A tyrosine on a helix, with a phenylalanine and a leucine nearby and several acidic side chains beyond them, marked the binding site studied here. The target was a type II toxin-antitoxin system toxin of the RelE/ParE family, from unclassified Actinomycetota (the sequence may cover only one domain). The binder was a 124-residue nanobody. All structures and binding effects were predicted by computation, and none was measured.

Target sequence: MEFTATPEFLEVYTILDDPTAECVDRAIRRVLVQPDSAWARQNRVVGELGSSWLIALRCHGHDLALYWRQVEAESVELLLLLRQ

Starting nanobody: QVQLQESGGGLEQAGDSLRLSCAASGLTIGNYRVGWFRQAPGKEREFVAYITKRGDMAYYTNSVKGRFTISRDNAKNTVYLQMNSLKPEDTAVYYCARRLTSGDYESVDEGFYWGQGTQVTVSS

Modelled complex:
Amino acid sequence: MEFTATPEFLEVYTILDDPTAECVDRAIRRVLVQPDSAWARQNRVVGELGSSWLIALRCHGHDLALYWRQVEAESVELLLLLRQ
Amino acid sequence: QVQLQESGGGLEQAGDSLRLSCAASGLTIGNYRVGWFRQAPGKEREFVAYITKRGDMAYYTNSVKGRFTISRDNAKNTVYLQMNSLKPEDTAVYYCARRLTSGDYESVDEGFYWGQGTQVTVSS
């Protein structure tokens, strides 16, 4: 499974501390291995690009939201990472 | 003394390939997440590529995806950026940067230790 990331995702991701970034990495790996899983698609978000998915993450006491979408059968896009 | 030293920059033609190296001294690069950033004249520094400590995941800006590859060789204490299918738009000073391991940071400039940079110039 290939993936890309938006500038908006990268803006947040690159300033995370190491433990939080590692937690986010594990979530992304899980999406890439099973993008059709109930866990990866736990929350559907409908917008201009069609359906995207929100994953609620709890990383070392921090609450984060990972937004992603399926671009093609073999490609995923990481849309946004929000600190809540 | 902790240092990151970029090398491999130069003058290239469009369509050429070039490999940049970031050699670390005074630290074990395998303990850090590492990125490549670039800054063209009159523009802000922009993200290019970023690699996890183990090298099992890499992140790219859209404009270089499929053309550039970040990799690491922790045994050689070095991170690389392979740049294929170069375009004039790739002309910039390229910086290697390692993630600082602690602290709350508000910006990329605050959260990284930066190398000195290496110039890449691509002509038509």

Residues are numbered sequentially along each chain, without an antibody numbering scheme, and every substitution was in the nanobody. In the starting model, CDR2 Tyr59 lay against the target's Phe3, Phe9, Leu10, Tyr13 and Ile28. Other CDR2 residues formed salt bridges, while CDR3 met the target around Thr14 and Ile15.

M57Y, in CDR2, gave a large predicted loss against the starting design. Met57 had rested on the target's Asp25, Ile28 and Arg29, whereas the tyrosine variant could not be placed reliably. A rigid ring may fit poorly where a flexible chain had lain along the helix.

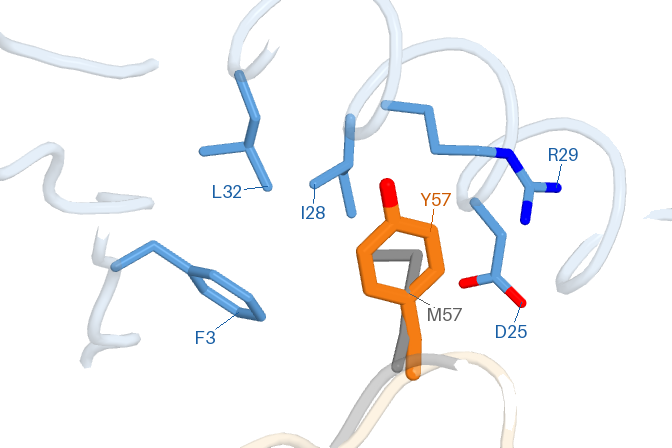
M57Y, with the old side chain in gray, the new one in orange, and target residues including Asp25, Ile28 and Arg29 in blue. These views use one predicted model apiece and draw its polar contacts as dashes; the text counts only contacts that most of the models share.

K53D, also in CDR2, was inferior to the start by the score. Lys53 had formed salt bridges with the target's Asp18 and Glu22. Aspartate instead put a negative charge near Glu22, probably turning attraction into repulsion.

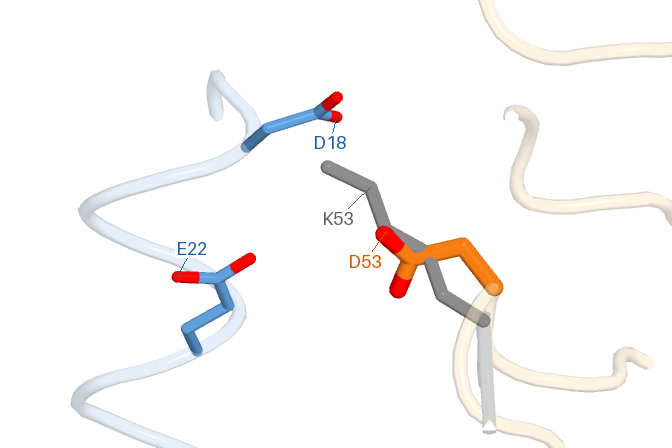
K53D beside the target's Asp18 and Glu22.

Together, R33E, A58G and S107M produced a large predicted loss. CDR1 Arg33 had packed against the target's Ala21, while Ala58 and Ser107 only grazed Phe3 and Ile15, respectively. No dependable complex emerged. Reversing a charge near the acidic patch was a plausible cause, though it was not tested alone.

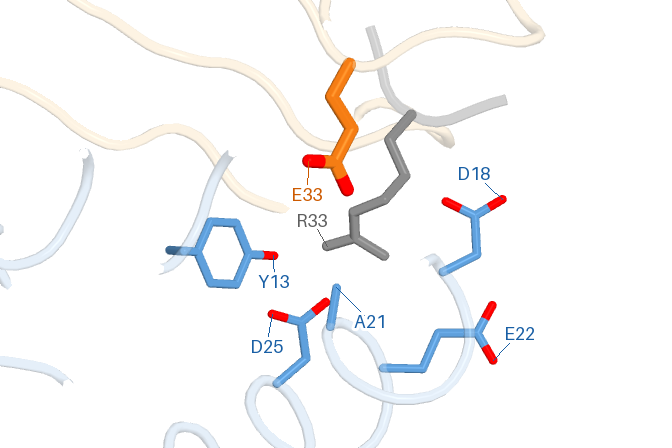
R33E with the target's Tyr13, Asp18, Ala21, Glu22 and Asp25.

The variant with N31D, R99T and E106Y showed a predicted loss. CDR3 Arg99 had hydrogen-bonded to the target backbone at Thr14, Ile15 and Leu16 and packed on Ile15. The shorter threonine bonded to Asp18 instead. Positions 31 and 106 stayed marginal, and new packing of the nanobody's Tyr105 on Ile15 apparently did not compensate.

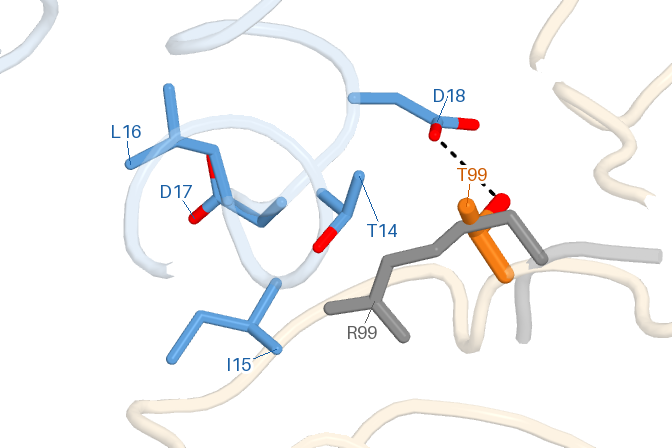
R99T with the target stretch from Thr14 to Asp18.

E106V alone brought a predicted gain and became the best design so far. This CDR3 glutamate had only brushed the target's Ile15, and valine made no lasting contact. Elsewhere, the nanobody's Tyr50 gained packing on Thr14, and Lys53 packed on Glu22 but lost its salt bridge to Asp18. The benefit was probably indirect, perhaps from removing a negative charge near an acidic target.

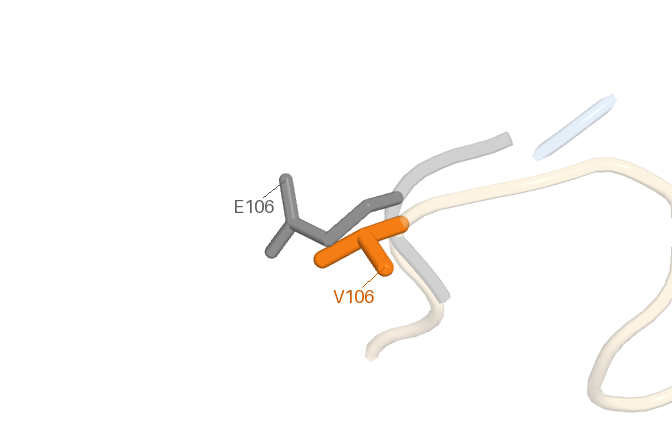
E106V, with no target residue close enough to be drawn.

Adding R99K, G111A and F112H in CDR3 was superior by the score, and all three were carried forward. Lys99 gave up arginine's backbone hydrogen bonds and packed on the target's Thr14 and Ile15. Ala111 reached Ile15, where glycine had made no steady contact, and His112 settled against Thr14, which phenylalanine had only skimmed. The nanobody's Lys53 also regained its bridge to Asp18, and Tyr59 reached Leu78. Closer packing may explain the gain, but no single substitution could be credited.

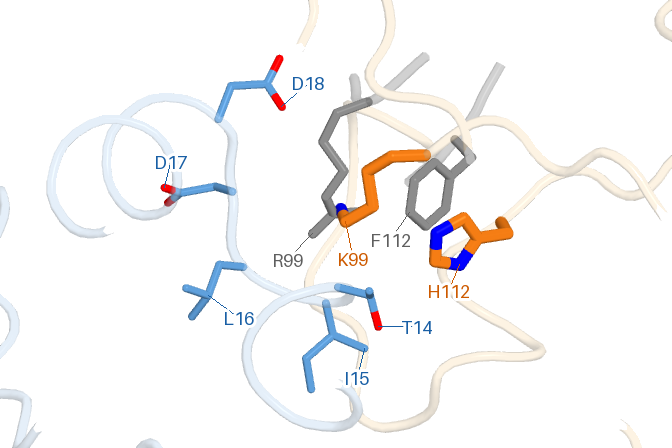
R99K and F112H with target residues Thr14 to Asp18.

A large predicted loss followed R33V with T52H. In the best design so far, Arg33 formed a salt bridge with the target's Asp18, hydrogen-bonded to the Leu16 backbone and packed on Ala21. Valine, short and nonpolar, kept none of this. CDR2 His52 gained a hydrogen bond to the target's Asp25, but that and other new contacts apparently fell short of replacing the arginine.

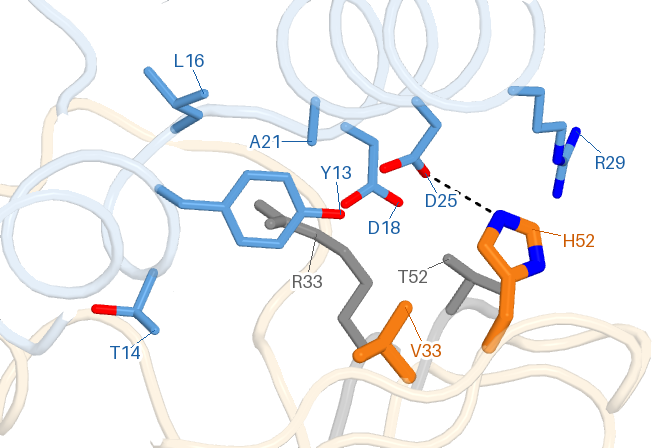
R33V and T52H with target residues including Leu16, Asp18, Ala21 and Asp25.

R33G, M57E and H112D together were far inferior by the score, and the binding arrangement was uncertain. The variant removed Arg33's contacts, placed an acid where Met57 had lain beside the target's Asp25, and put another where His112 had met Thr14. Any of these could have contributed.

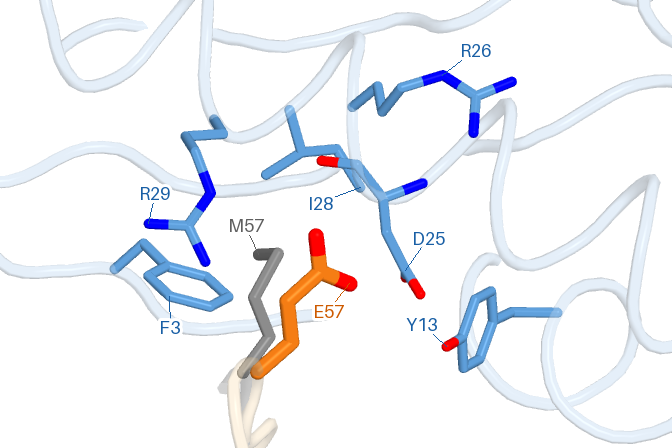
M57E laid onto the earlier design's pose, with target residues including Asp25, Ile28 and Arg29.

T101P with V106P left the prediction essentially unchanged and was not kept. Both CDR3 positions were peripheral: Pro101 grazed the target's Asp17 and Asp18, and Pro106 lost valine's faint touch on Ile15. The loop seemed to tolerate proline's rigidity here.

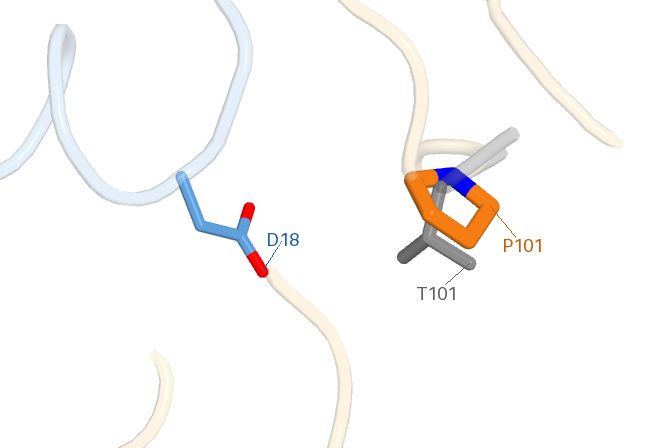
T101P near the target's Asp18.

Y59W caused a large predicted loss. Tryptophan kept tyrosine's packing on the target's Phe3, Leu10 and Tyr13, but lost Phe9, Ile28, Leu78 and the hydrogen bond to Asp25. A backbone hydrogen bond between the nanobody's Tyr60 and the target's Ala5 also disappeared. The larger ring may have forced the neighboring surfaces out of alignment.

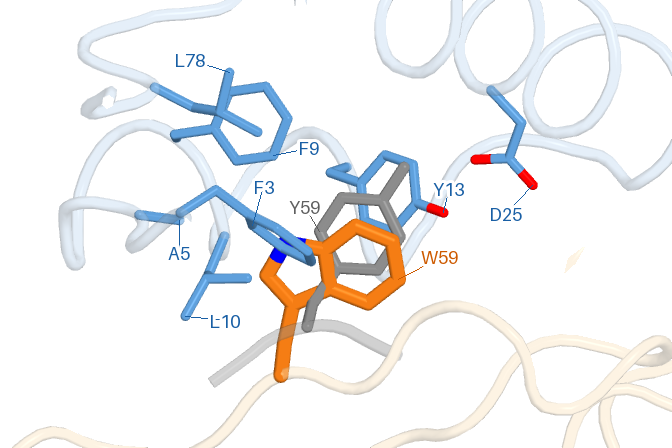
Y59W among target residues including Phe3, Phe9, Leu10, Tyr13 and Asp25.

K53N made no appreciable difference to the score and was set aside. Asparagine lost lysine's salt bridge to the target's Asp18 and scarcely reached Glu22, while the nanobody's Arg33 gained bonds to Tyr13 and Asp25. Taken with K53D, this suggested that avoiding a negative charge at position 53 mattered more than keeping a positive one.

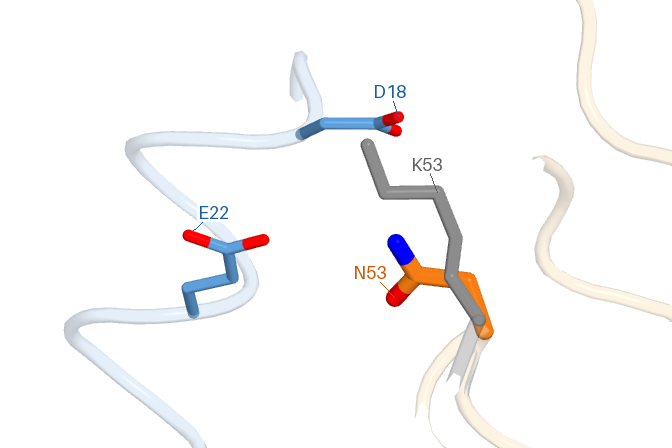
K53N beside the target's Asp18 and Glu22.

Y59S also scored about level with the best design so far, which stayed in place. Of tyrosine's many contacts, serine kept only the target's Phe3, but nanobody residues 56 to 58 gained contacts with the target's Met1, including backbone hydrogen bonds. These may have offset the lost packing, so the tyrosine was not indispensable in the models.

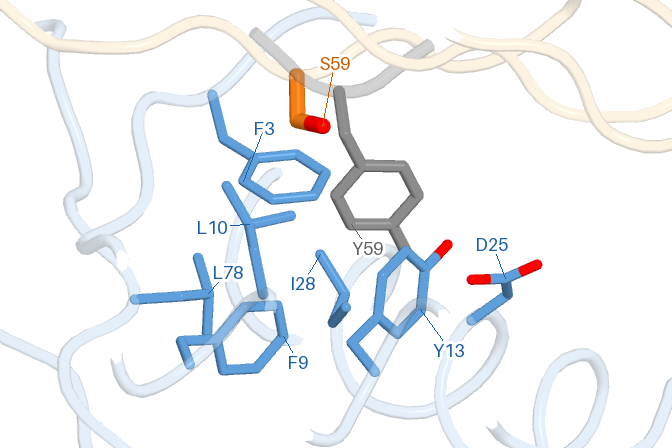
Y59S with target residues including Phe3, Phe9, Tyr13 and Ile28.

Combining K53N, Y59M and V108S led to a predicted loss. Asn53 again lacked the salt bridge. Met59 packed on the target's Phe3, Leu10 and Tyr13 without the hydrogen bond to Asp25, and CDR3 Ser108 exchanged valine's packing on Glu11 for a hydrogen bond to Thr14. Since K53N alone had been neutral, the other two substitutions, or the combination, were the likelier cause.

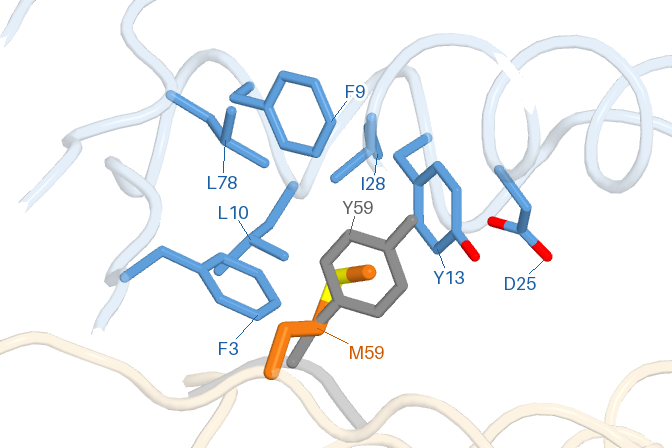
Y59M with target residues including Phe3, Leu10, Tyr13 and Asp25.

K99W with A111Y was far inferior by the score. Lys99 and Ala111 had both rested on the target's Ile15, and with two large rings in their place the model found no convincing fit. Crowding was a reasonable inference.

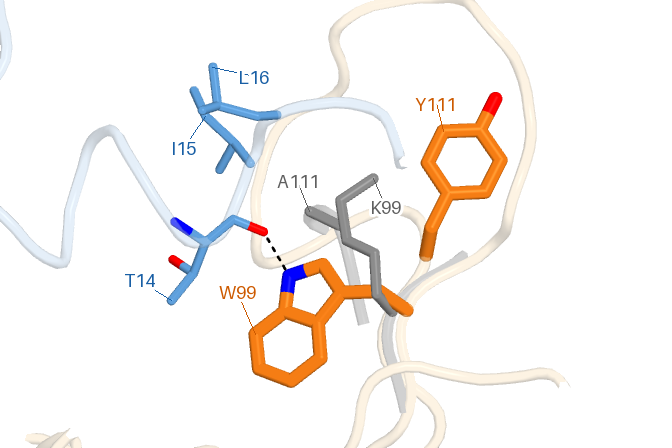
K99W and A111Y with the target's Thr14, Ile15 and Leu16.

R33D with Y105R resulted in a large predicted loss, again without a trustworthy complex. Tyr105 had made only a glancing contact with the target's Ile15, whereas aspartate at 33 replaced the salt-bridge partner of Asp18 with a like charge. Every variant lacking Arg33 had fared much worse, although each carried other substitutions.

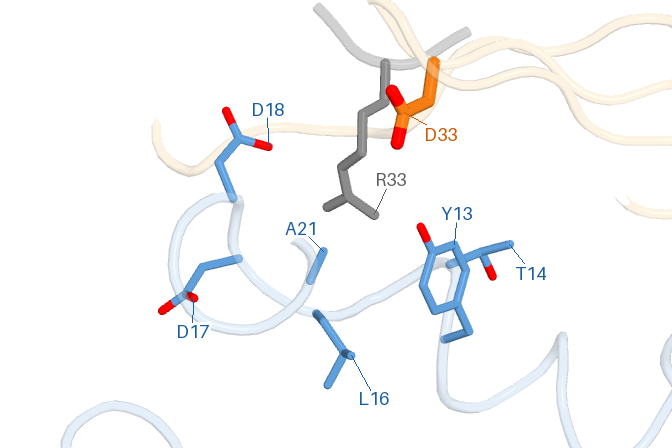
R33D with target residues including Leu16, Asp18 and Ala21.

On its own, K99F gave a predicted loss. Phenylalanine left lysine's partners, the target's Thr14 and Ile15, for Tyr13, Leu16, Asp18 and Ala21. Meanwhile the nanobody's Met57 lost Ile28, and Tyr60 lost its backbone bond to Ala5. The ring found new packing, but seemingly at the expense of the wider interface.

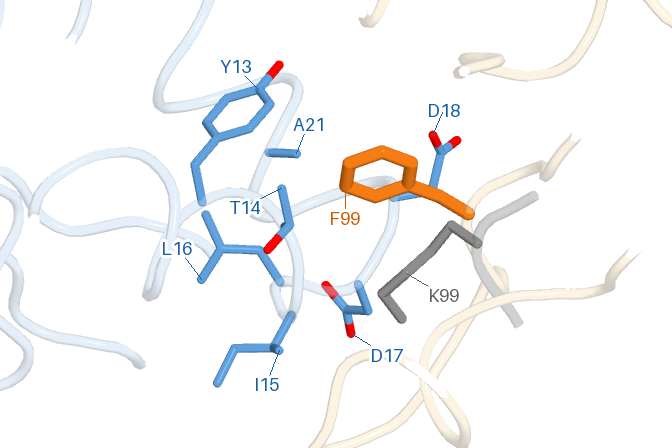
K99F with target residues Tyr13 to Asp18 and Ala21.

M57Y, now made on the best design so far, produced a large predicted loss. Methionine's packing on the target's Phe3, Asp25, Ile28 and Arg29 gave way to an unresolved arrangement. The same result in two backgrounds strengthened the inference that tyrosine did not fit here.

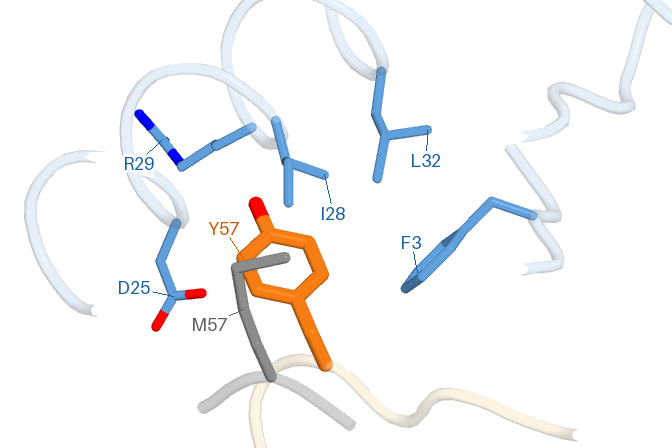
M57Y with the target's Phe3, Asp25, Ile28, Arg29 and Leu32.

R54S in CDR2 with S102D in CDR3 yielded a predicted gain, and both were kept. Neither position touched the target consistently before or after, so the contacts did not explain the result. Arg54 had approached the target's like-charged Arg29 in some earlier models, but any benefit from removing it remained speculative.

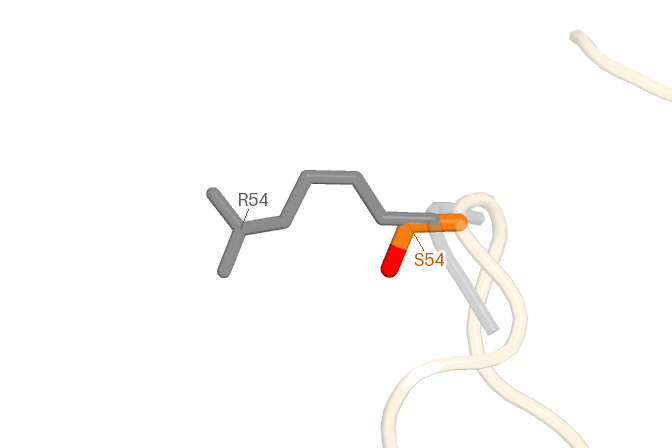
R54S, with no target residue close enough to be drawn.

Y105D, S107H and H112Y together were far inferior to that new best by the score. Positions 105 and 107 lost their faint target contacts, and Tyr112 hydrogen-bonded to the backbone of the target's Thr14 in place of histidine's packing. The nanobody also lost contacts from Tyr59 to Leu78, Tyr60 to Ala5 and Val108 to Glu11, suggesting a wider disturbance that could not be assigned to one substitution.

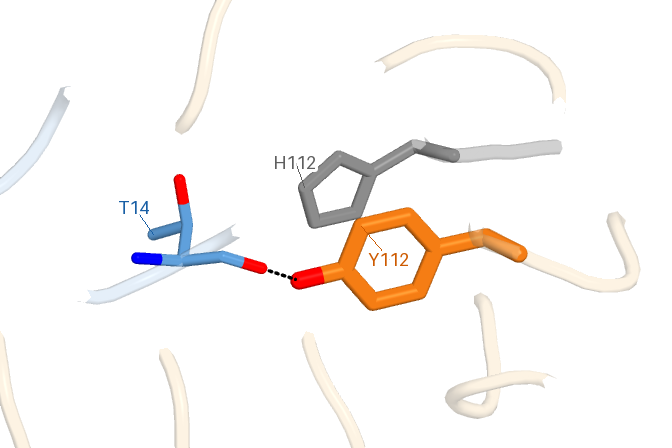
H112Y beside the target's Thr14.

The best design overall carried R54S, R99K, S102D, E106V, G111A and F112H. It was far superior to the start by the score, and its interface was predicted with confidence.

Final nanobody: QVQLQESGGGLEQAGDSLRLSCAASGLTIGNYRVGWFRQAPGKEREFVAYITKSGDMAYYTNSVKGRFTISRDNAKNTVYLQMNSLKPEDTAVYYCARKLTDGDYVSVDEAHYWGQGTQVTVSS

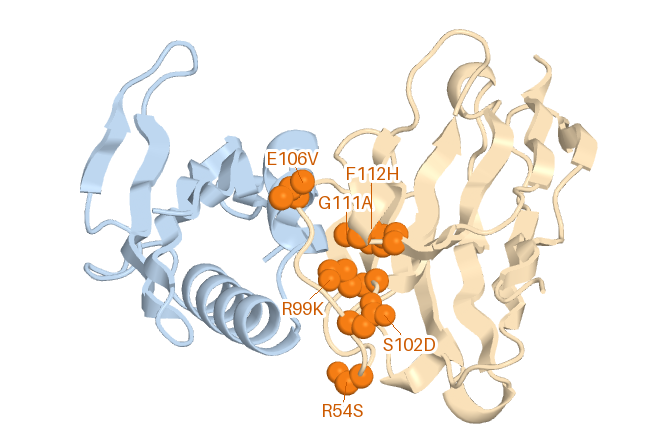
The whole final complex, with the target in pale blue, the nanobody in pale orange, and side chains that differ from the start as orange spheres.

For this target, the predictions favored a binder with arginine at 33, facing the target's Asp18 and nearby backbone, and flexible methionine at 57, lying over Asp25, Ile28 and Arg29. Tyrosine at 59 suited the hydrophobic patch around Phe3, Phe9 and Tyr13, though serine scored similarly with different contacts. Lysine or neutral asparagine served at 53. In CDR3, Lys99, Ala111 and His112 were favored as a group against the target's Thr14 and Ile15. The nanobody's Phe47 and Tyr50 supplied further aromatic packing, and Asp56 paired with the target's Arg29, although these positions were never varied.

The predictions argued against acidic side chains at 53 and probably 33, tyrosine at 57, tryptophan at 59, and aromatic rings at 99. They also favored exploring loop positions with little direct contact, such as 54, 102 and 106, where substitutions accompanied predicted gains while the central packing stayed in place.